Substitutions in an antibody Fv against a DUF1540 domain-containing protein

The target was a DUF1540 domain-containing protein from Eubacterium.

Target sequence: MTNLECNVKNCYYNKSSKCCRDGINVEGQDATVIDATYCGDFKEKTEGTTAQACHCNAGPEDTLDVSCEAKNCVFNDNSKCHADKITISGNGAKHESQTECGSFECGCK

Starting Fv, numbered sequentially along each chain: VH: QVQLVQSGAEVKKPGASVKVSCKGSGYTFTDFPIHWVRQAPGQRLEWIGEIVPVKNYAKYNQKFKGRVTLTVDISASTAYMELSSLRSEDTAVYYCARVGAGYDSPHALLIWGQGTLVTVSS VL: DVVMTQSPLSLPVTPGEPASISCRSSQSLVDFNGNSRLNWYLQKPGQSPQLLIYGASNRASGVPDRFSGSGSGTDFTLKISRVEAEDVGVYYCMQTRYDPYTFGQGTKVEIK

Computed backbone of the complex, before any changes:
């Protein structure tokens, strides 16, 4: 559905800047700026571990389902992201609030 | 050991403002959000908002929109909550709280300050 | 806002007996991963709240086995298998699925 580049290299699900999950949820219910968004599925990679049952559902185009609670985003339609590509930022995060959807664009105003 | 230590009790008149501090220790202050919660006498807990120090971004319960401001001083590892235009119904204990470490409780408020009693009386 | 409703609001118990507290939300608390964003806290007399259960059913570190949480969606239960004297206080459920985060009214647990 949406192409994902994830720059959060220390996320448990990050593999070569792709996400090993079948889908992600971008949170930030009332976000009007990028900083108010975050990846709700972030999990800090612990030493010596990777996603065990990782099912990289990204096909040849590396797409996955992106659910999105940021209802003000121009790409949000019915809680789904319809952007062709998005970026998740916040490398080195210890908590999901330090990540963000770098592709967020406010449709407000 | 992770601790949140709050400023002392305050007595204010209606229409004044109050600024409560919350100093974090035993962890890297910028790694986690700080939440603010209050409890009026005999009432339920009420979420005020949260601030993300690394982003310097706050979100608020709309009930308090325009009266509450959350800020941080990263160099002092301290979060602040300022509530303006005080009313008698703002009399409460105000808590700061931090979410748990790791990913086992990312939305749960694990570490709580000791609370700050703010009394608003004429 | 999501309304959180607890029952009972007052719960006198005899030490050693079980206790059960219900929490109902006005909306489903299930997130996109199928987890319910519901937490339980205990506020002992004169103390700050302390986390007991997160994600409806997960015990926080250091919380005794006698505390358990169950439920999903809109209906949740906290159980204490054998109440001890140190368990007195007010129990709150809290939802973190929707802004603003909201708490239940509290359930006061007292020893008879």
């Amino acid at each position: 559905m949406t192409n994902l580049e994830c720059n959060v290299k220390n996320c448990y699900y990050n593999k070569s800047s792709k996400c090993c999950r079948d889908g992600i949820n971008v949170e930030g219910q009332d976000a009007t700026v990028i900083d108010a968004t975050y990846c709700g599925d972030f999990k800090e990679k612990t030493e010596g571990t990777t996603a065990q049952a990782c099912h990289c559902n990204a096909g040849p185009e590396d797409t996955l389902d992106v659910s999105c609670e940021a209802k003000n985003c121009v790409f949000n339609d019915n809680s789904k992201c319809h952007a062709d590509k998005i970026t998740i930022s916040g490398n080195g995060a210890k908590h999901e609030s330090q990540t963000e959807c770098g592709s967020f664009e406010c449709g407000c105003k | 050991q992770v601790q949140l230590v709050q400023s002392g009790a305050e007595v204010k008149k209606p229409g004044a403002s109050v600024k409560v501090s919350c100093k974090g220790s035993g962890y890297t202050f910028t790694d986690f959000p700080i939440h603010w919660v209050r409890q009026a006498p005999g009432q339920r807990l009420e979420w005020i908002g949260e601030i993300v120090p690394v982003k310097n971004y706050a979100k608020y319960n709309q009930k308090f929109k325009g009266r509450v401001t959350l800020t941080v001083d990263i160099s002092a590892s301290t979060a602040y909550m300022e509530l303006s235009s005080l009313r008698s119904e703002d009399t409460a204990v105000y808590y700061c709280a931090r979410v748990g470490a790791g990913y086992d409780s990312p939305h749960a408020l694990l570490i709580w300050g000791q609370g700050t009693l703010v009394t608003v009386s004429s | 806002d999501v309304v959180m409703t607890q029952s009972p609001l007052s719960l006198p118990v005899t030490p050693g007996e079980p206790a059960s507290i219900s929490c109902r939300s006005s909306q489903s608390l299930v997130d996109f991963n199928g987890n319910s964003r519901l937490n339980w806290y205990l506020q002992k007399p004169g103390q700050s709240p302390q986390l007991l259960i997160y994600g409806a059913s997960n015990r926080a570190s250091g919380v005794p086995d006698r505390f358990s949480g169950s439920g999903s969606g809109t209906d949740f239960t906290l159980k204490i298998s054998r109440v001890e004297a140190e368990d007195v206080g007010v129990y709150y459920c809290m939802q973190t699925r929707y802004d603003p985060y909201t708490f239940g009214q509290g359930t006061k647990v007292e020893i008879k």

All structures and all effects of substitutions described here were predicted by computer, not measured.

1. The first mutant, VH Lys55→Asn/Tyr103→Glu, was predicted to be strongly deleterious relative to the starting design. In CDR-H2, Lys55 had hydrogen-bonded to the backbone of target Asp35, Thr37, Ser97 and Thr99 while resting against Asp35 and Gln98. In CDR-H3, Tyr103 had lain against target Lys43. Asparagine lacks the reach and charge of lysine, but the mutant could not be placed reliably on the target, and the two effects could not be separated. The starting design remained the current lead.

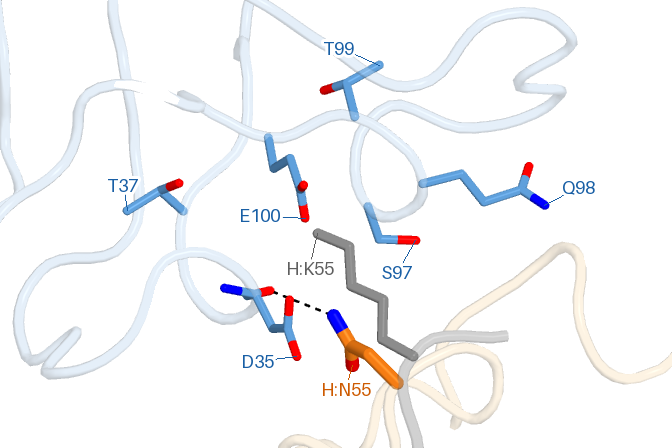
VH Lys55→Asn is shown with the old side chain in gray, the new one in orange, and target Asp35, Thr37 and Ser97 to Glu100 in blue. Here and below, any dashes link polar atoms that lie close in one sampled model; a bond that most other predictions lack is treated as absent in the text.

2. A strongly deleterious effect was predicted for VH Asp31→Arg/VL Asn33→Ser, and the mutant was discarded. Asp31 of CDR-H1 had touched target Lys94, and Asn33 of CDR-L1 had hydrogen-bonded to target Arg21 and Asp41. Arginine might repel the lysine, and serine might be too short to reach both partners, but there was no dependable model of the complex in which to check either idea.

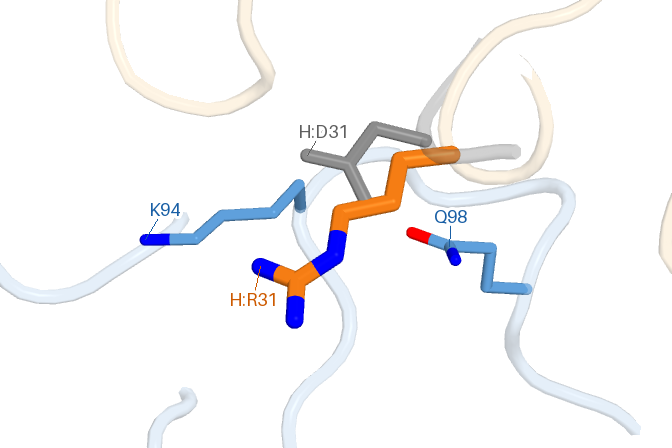
VH Asp31→Arg is shown with target Lys94 and Gln98.

3. On its own, VH Tyr103→Ser was predicted to be neutral, and the current lead was kept. Serine gave up the contact with target Lys43 and found no lasting replacement. The aromatic ring at this CDR-H3 position therefore seemed dispensable, although this did not show whether the charged glutamate of mutant 1 was tolerated.

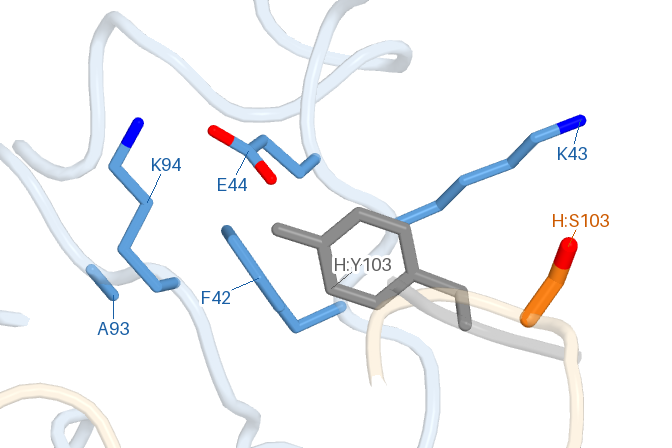
VH Tyr103→Ser is shown with target Phe42, Lys43, Glu44, Ala93 and Lys94.

4. VH Tyr57→Lys/VL Phe32→Asn was predicted to be highly deleterious and was dropped. Tyr57 of CDR-H2 had covered target Val33 and Ala36, a small nonpolar patch, while Phe32 of CDR-L1 had lain across target Asn25, Ser67 and Glu69. Exchanging both rings for polar side chains probably removed useful packing surface, though the position of the mutant on the target was too uncertain for new contacts to be read.

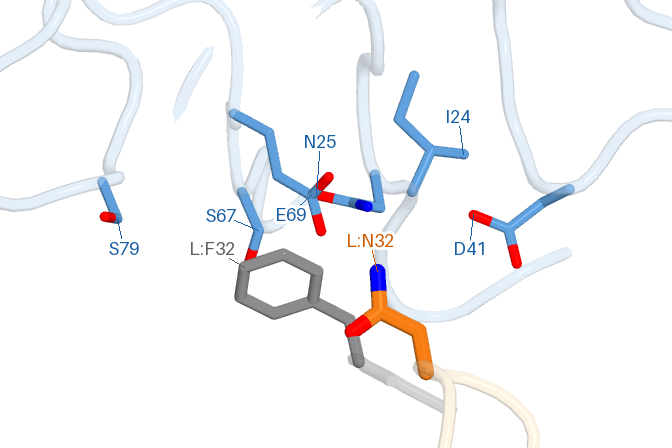
VL Phe32→Asn is shown with target residues including Asn25, Ser67 and Glu69.

5. The prediction for VH Tyr57→Phe/VL Asp99→Leu was neutral, so neither substitution was carried forward. Phe57 still covered target Val33 and Ala36 and also met Asp35, suggesting that the tyrosine hydroxyl was unnecessary. In CDR-L3, Leu99 kept the packing against target Gln29 and the hydrogen bond made to it by the binder's backbone. It also removed a negative charge near target Asp30, with no evident net gain.

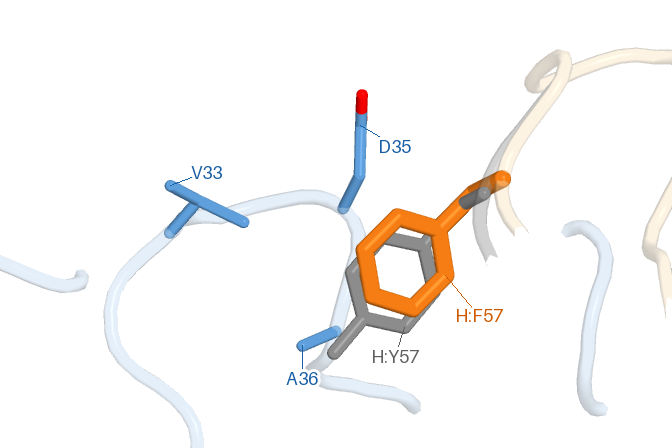
VH Tyr57→Phe is shown with target Val33, Asp35 and Ala36.

6. The single substitution VH Lys55→His was predicted to be deleterious and was not kept. No well-defined complex emerged, but this mutant isolated the importance of Lys55. A flexible chain ending in an ammonium group is well suited to reaching a cluster of backbone carbonyls, and the shorter, mostly uncharged histidine probably could not do the same.

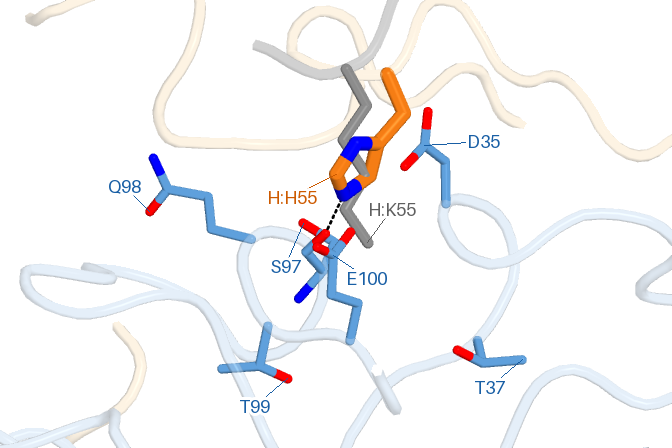
VH Lys55→His is shown with target Asp35, Thr37 and Ser97 to Glu100.

7. VH Pro106→Lys, in CDR-H3, was predicted to be beneficial, and this mutant became the current lead. Proline had offered only a main-chain hydrogen bond to target His95. Lysine preserved it, added a hydrogen bond to the backbone of target Gly40, and lay along target Glu96, with which it formed a salt bridge. The gain probably came from bringing a long, positive side chain to a site that offered both a carboxylate and a backbone carbonyl.

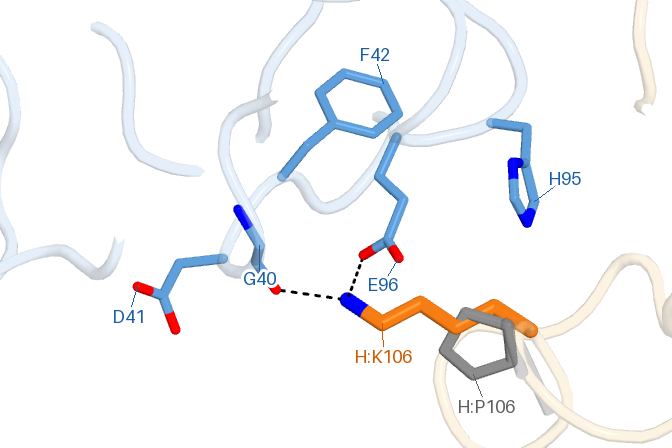
VH Pro106→Lys is shown with target Gly40, Asp41, Phe42, His95 and Glu96.

8. Against the new lead, VH Asp31→Asn/Lys106→Phe was predicted to be strongly deleterious and was set aside. Phenylalanine could supply neither the salt bridge to target Glu96 nor the side-chain hydrogen bond to target Gly40, and asparagine removed a negative charge beside target Lys94. Either loss might have mattered, and the modelled complex was too uncertain to distinguish them.

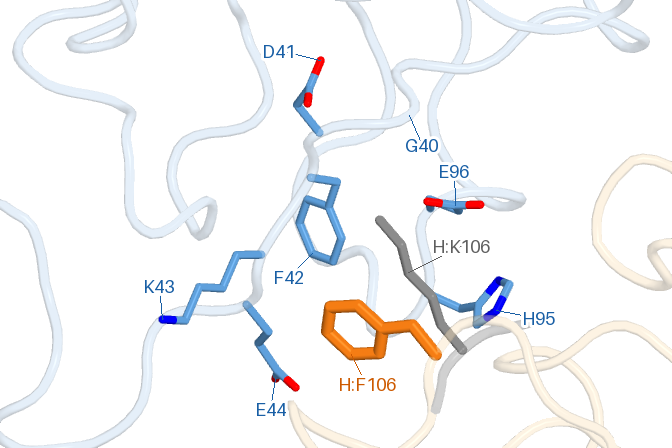
VH Lys106→Phe is shown with target Gly40 to Glu44, His95 and Glu96.

9. VH Asp31→Ser/Tyr57→His was predicted to be deleterious, leaving the current lead in place. Ser31 still touched target Lys94, though without a complementary charge. His57 kept contact with target Ala36 but lost Val33. The smaller, more polar ring may have covered that patch less well, but its effect was not isolated from that of the serine.

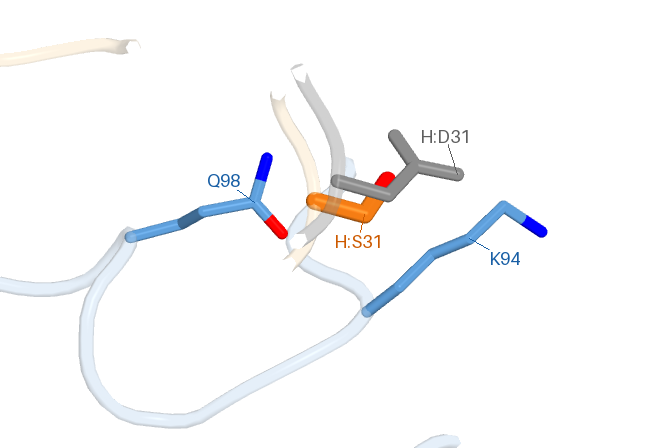
VH Asp31→Ser is shown with target Lys94 and Gln98.

10. Two adjacent CDR-L3 substitutions, VL Arg97→Leu/Tyr98→Gly, were together predicted to be deleterious and were rejected. Arg97 had formed a salt bridge with target Glu69, whereas Tyr98 had only grazed target Gln29. Neither replacement made a persistent contact, and new packing of VL Phe32 against target Ile24 and Asp41 did not compensate. The lost charge pair was a plausible cause, although glycine might also have loosened the loop.

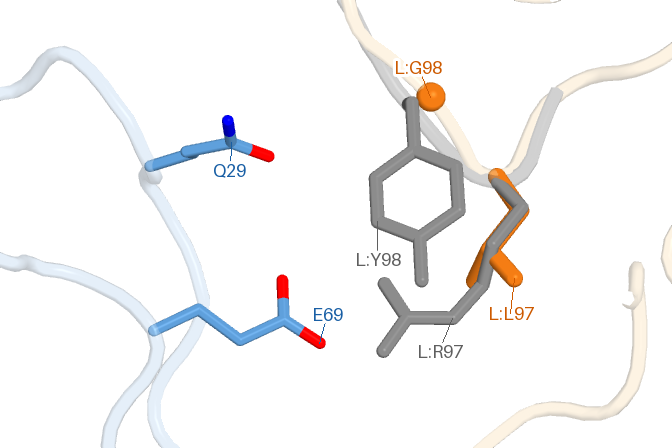
VL Arg97→Leu/Tyr98→Gly is shown with target Gln29 and Glu69.

11. A deleterious effect was predicted for VH Val52→Leu, in CDR-H2, so valine was retained. Leucine touched target Ser97 as valine had, but nearby VH Val54 lost its contact with target Gln98. The extra bulk may have shifted the loop against this helical stretch of the target. Even a conservative substitution can disturb a neighbor while keeping its own contact.

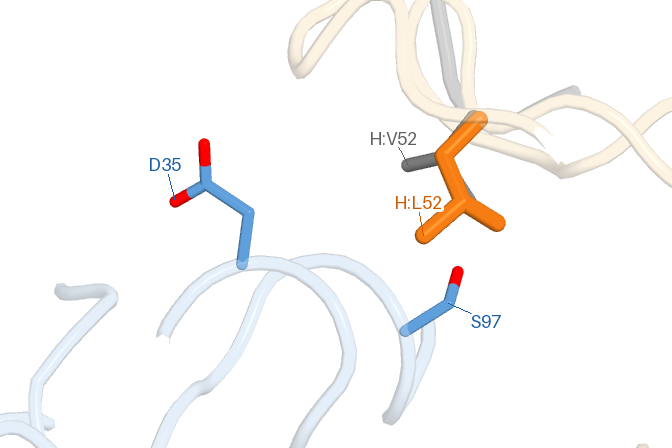
VH Val52→Leu is shown with target Asp35 and Ser97.

12. VH His107→Arg/VL Tyr98→Thr was predicted to be beneficial, and both substitutions entered the current lead. His107 of CDR-H3 had touched and hydrogen-bonded to target Glu96. Arginine formed salt bridges with both target Glu27 and Glu96 and donated a hydrogen bond to the backbone of Gly40. VL Thr98, like the tyrosine before it, only brushed target Gln29. The contacts suggested that a broad, positive guanidinium group suited this acidic site, but neither substitution was tested alone.

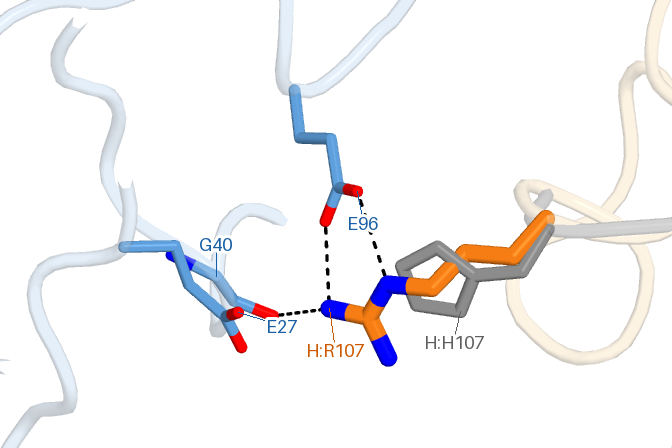
VH His107→Arg is shown with target Glu27, Gly40 and Glu96.

13. The mutant VH Tyr103→His/VL Phe32→Met was predicted to be neutral and was not adopted. Tyr103, which by now rested on target Phe42 as well as Lys43, gave way to a histidine that kept the Lys43 contact and hydrogen-bonded to the Phe42 backbone. VL Met32 touched target Asn25 but no longer Ser67 or Glu69. Either both positions were tolerant, or a gain at one offset a loss at the other.

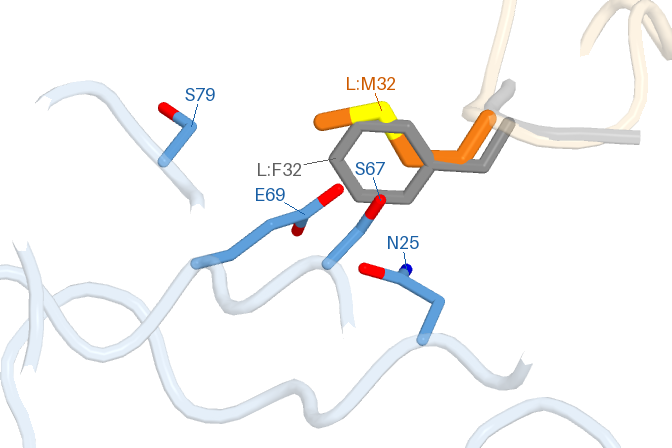
VL Phe32→Met is shown with target Asn25, Ser67, Glu69 and Ser79.

14. For VH Gly102→Asp/Lys106→Arg, both in CDR-H3, the predicted effect was beneficial, and the mutant became the current lead. Asp102, like glycine, had no stable contact with the target. Arg106 reproduced the interactions of lysine with target Gly40, His95 and Glu96, while VH Tyr57 gained a contact with target Asp35. Such similar contacts did not clearly explain the improvement. Better hydrogen-bond geometry from arginine and a less flexible loop without glycine were both possible.

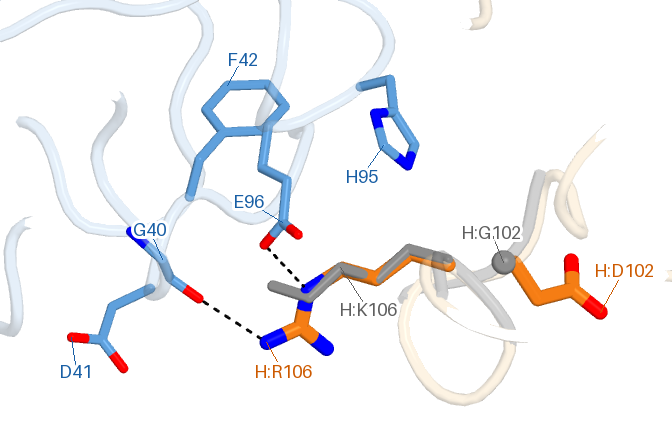
VH Gly102→Asp/Lys106→Arg is shown with target Gly40, Asp41, Phe42, His95 and Glu96.

15. VH Tyr57→Trp/Arg106→Tyr was predicted to be severely deleterious and was discarded. Trp57 touched target Asp35 and Ala36 but not Val33. Tyr106 kept the main-chain bond to target His95, packed against Phe42, His95 and Glu96, and hydrogen-bonded to the Glu44 backbone, but the salt bridge and the bond to target Gly40 were gone. VH Arg107 also exchanged its bond to Gly40 for one to target Tyr38, and VL Phe32 lost contact with target Glu69. The new interactions apparently could not replace those that were lost.

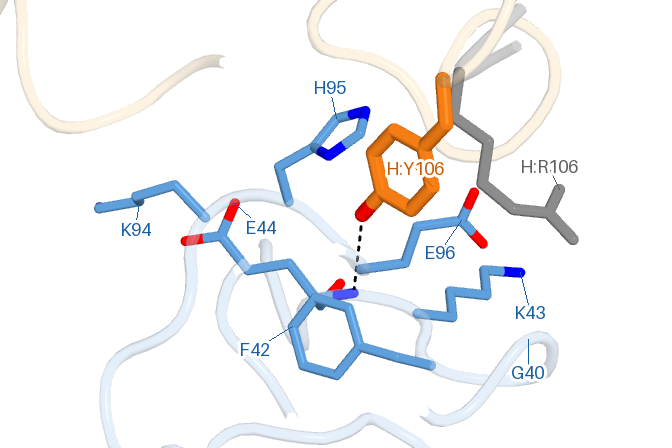
VH Arg106→Tyr is shown with target residues including Gly40, Phe42, Glu44, His95 and Glu96.

16. The combination VH Tyr57→Trp/VL Arg97→Leu was predicted to be deleterious, and the current lead stood. Trp57 again missed target Val33, and Leu97 again forfeited the salt bridge with target Glu69. VL Phe32 traded target Glu69 for Gly23 and Ile24, while VL Asp99 gained packing against target Gln29. Both mutants carrying Leu97 had thus fared worse, consistent with a useful salt bridge, although each carried a second substitution.

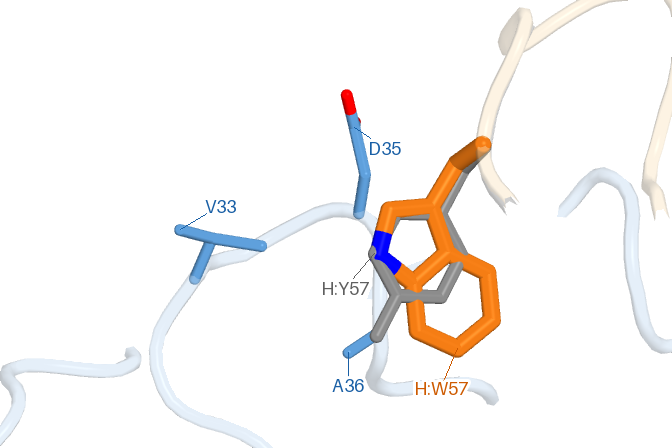
VH Tyr57→Trp is shown with target Val33, Asp35 and Ala36.

17. A neutral effect was predicted for VH Tyr57→Phe/VL Asn33→Gln, which was not carried forward. Phenylalanine matched the contacts of tyrosine with target Val33, Asp35 and Ala36, in agreement with mutant 5. VL Gln33 kept the hydrogen bond to target Asp41 but lost the one to Arg21, which therefore seemed unnecessary in this setting.

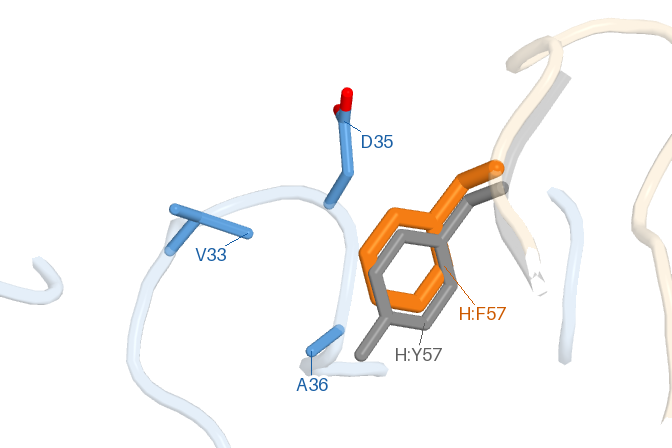
VH Tyr57→Phe is shown beside target Val33, Asp35 and Ala36.

The best design overall was mutant 14, which carried VH Gly102→Asp/Pro106→Arg/His107→Arg and VL Tyr98→Thr. Together these substitutions were predicted to be strongly beneficial relative to the starting design, and the interface was modelled with confidence.

Final Fv: VH: QVQLVQSGAEVKKPGASVKVSCKGSGYTFTDFPIHWVRQAPGQRLEWIGEIVPVKNYAKYNQKFKGRVTLTVDISASTAYMELSSLRSEDTAVYYCARVGADYDSRRALLIWGQGTLVTVSS VL: DVVMTQSPLSLPVTPGEPASISCRSSQSLVDFNGNSRLNWYLQKPGQSPQLLIYGASNRASGVPDRFSGSGSGTDFTLKISRVEAEDVGVYYCMQTRTDPYTFGQGTKVEIK

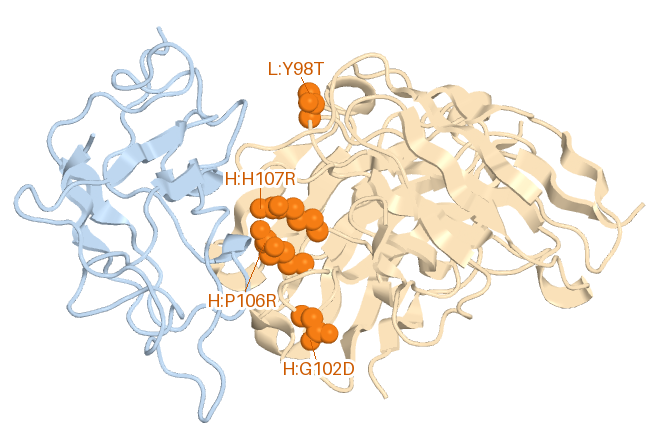
The final complex is shown with the target in pale blue, the Fv in pale orange, and the side chains that differ from the starting design as orange spheres.

Above all, the predictions favored long, positive side chains directed at the target's carboxylates and backbone carbonyls. These were arginine or lysine at VH 106 and arginine at VH 107, in the site formed by target Glu27, Gly40 and Glu96, and lysine at VH 55, against the backbone of target Asp35, Thr37, Ser97 and Thr99. The best design also retained salt bridges from VL Arg97 to target Glu69 and from VL Arg37, which was never varied, to target Glu27.

Around these charges, the predictions favored closely fitted packing: valine at VH 52, tyrosine or phenylalanine at VH 57, and a sizable nonpolar residue, phenylalanine or methionine, at VL 32. There was room for serine or histidine at VH 103, glutamine at VL 33 and leucine at VL 99. The clearest changes to avoid were replacing VH Lys55 and enlarging VH Val52. On the weaker evidence of double mutants, the predictions also disfavored aromatic residues at VH 106, side chains at VH 57 that lost contact with target Val33, and removal of VH Asp31 or VL Arg97.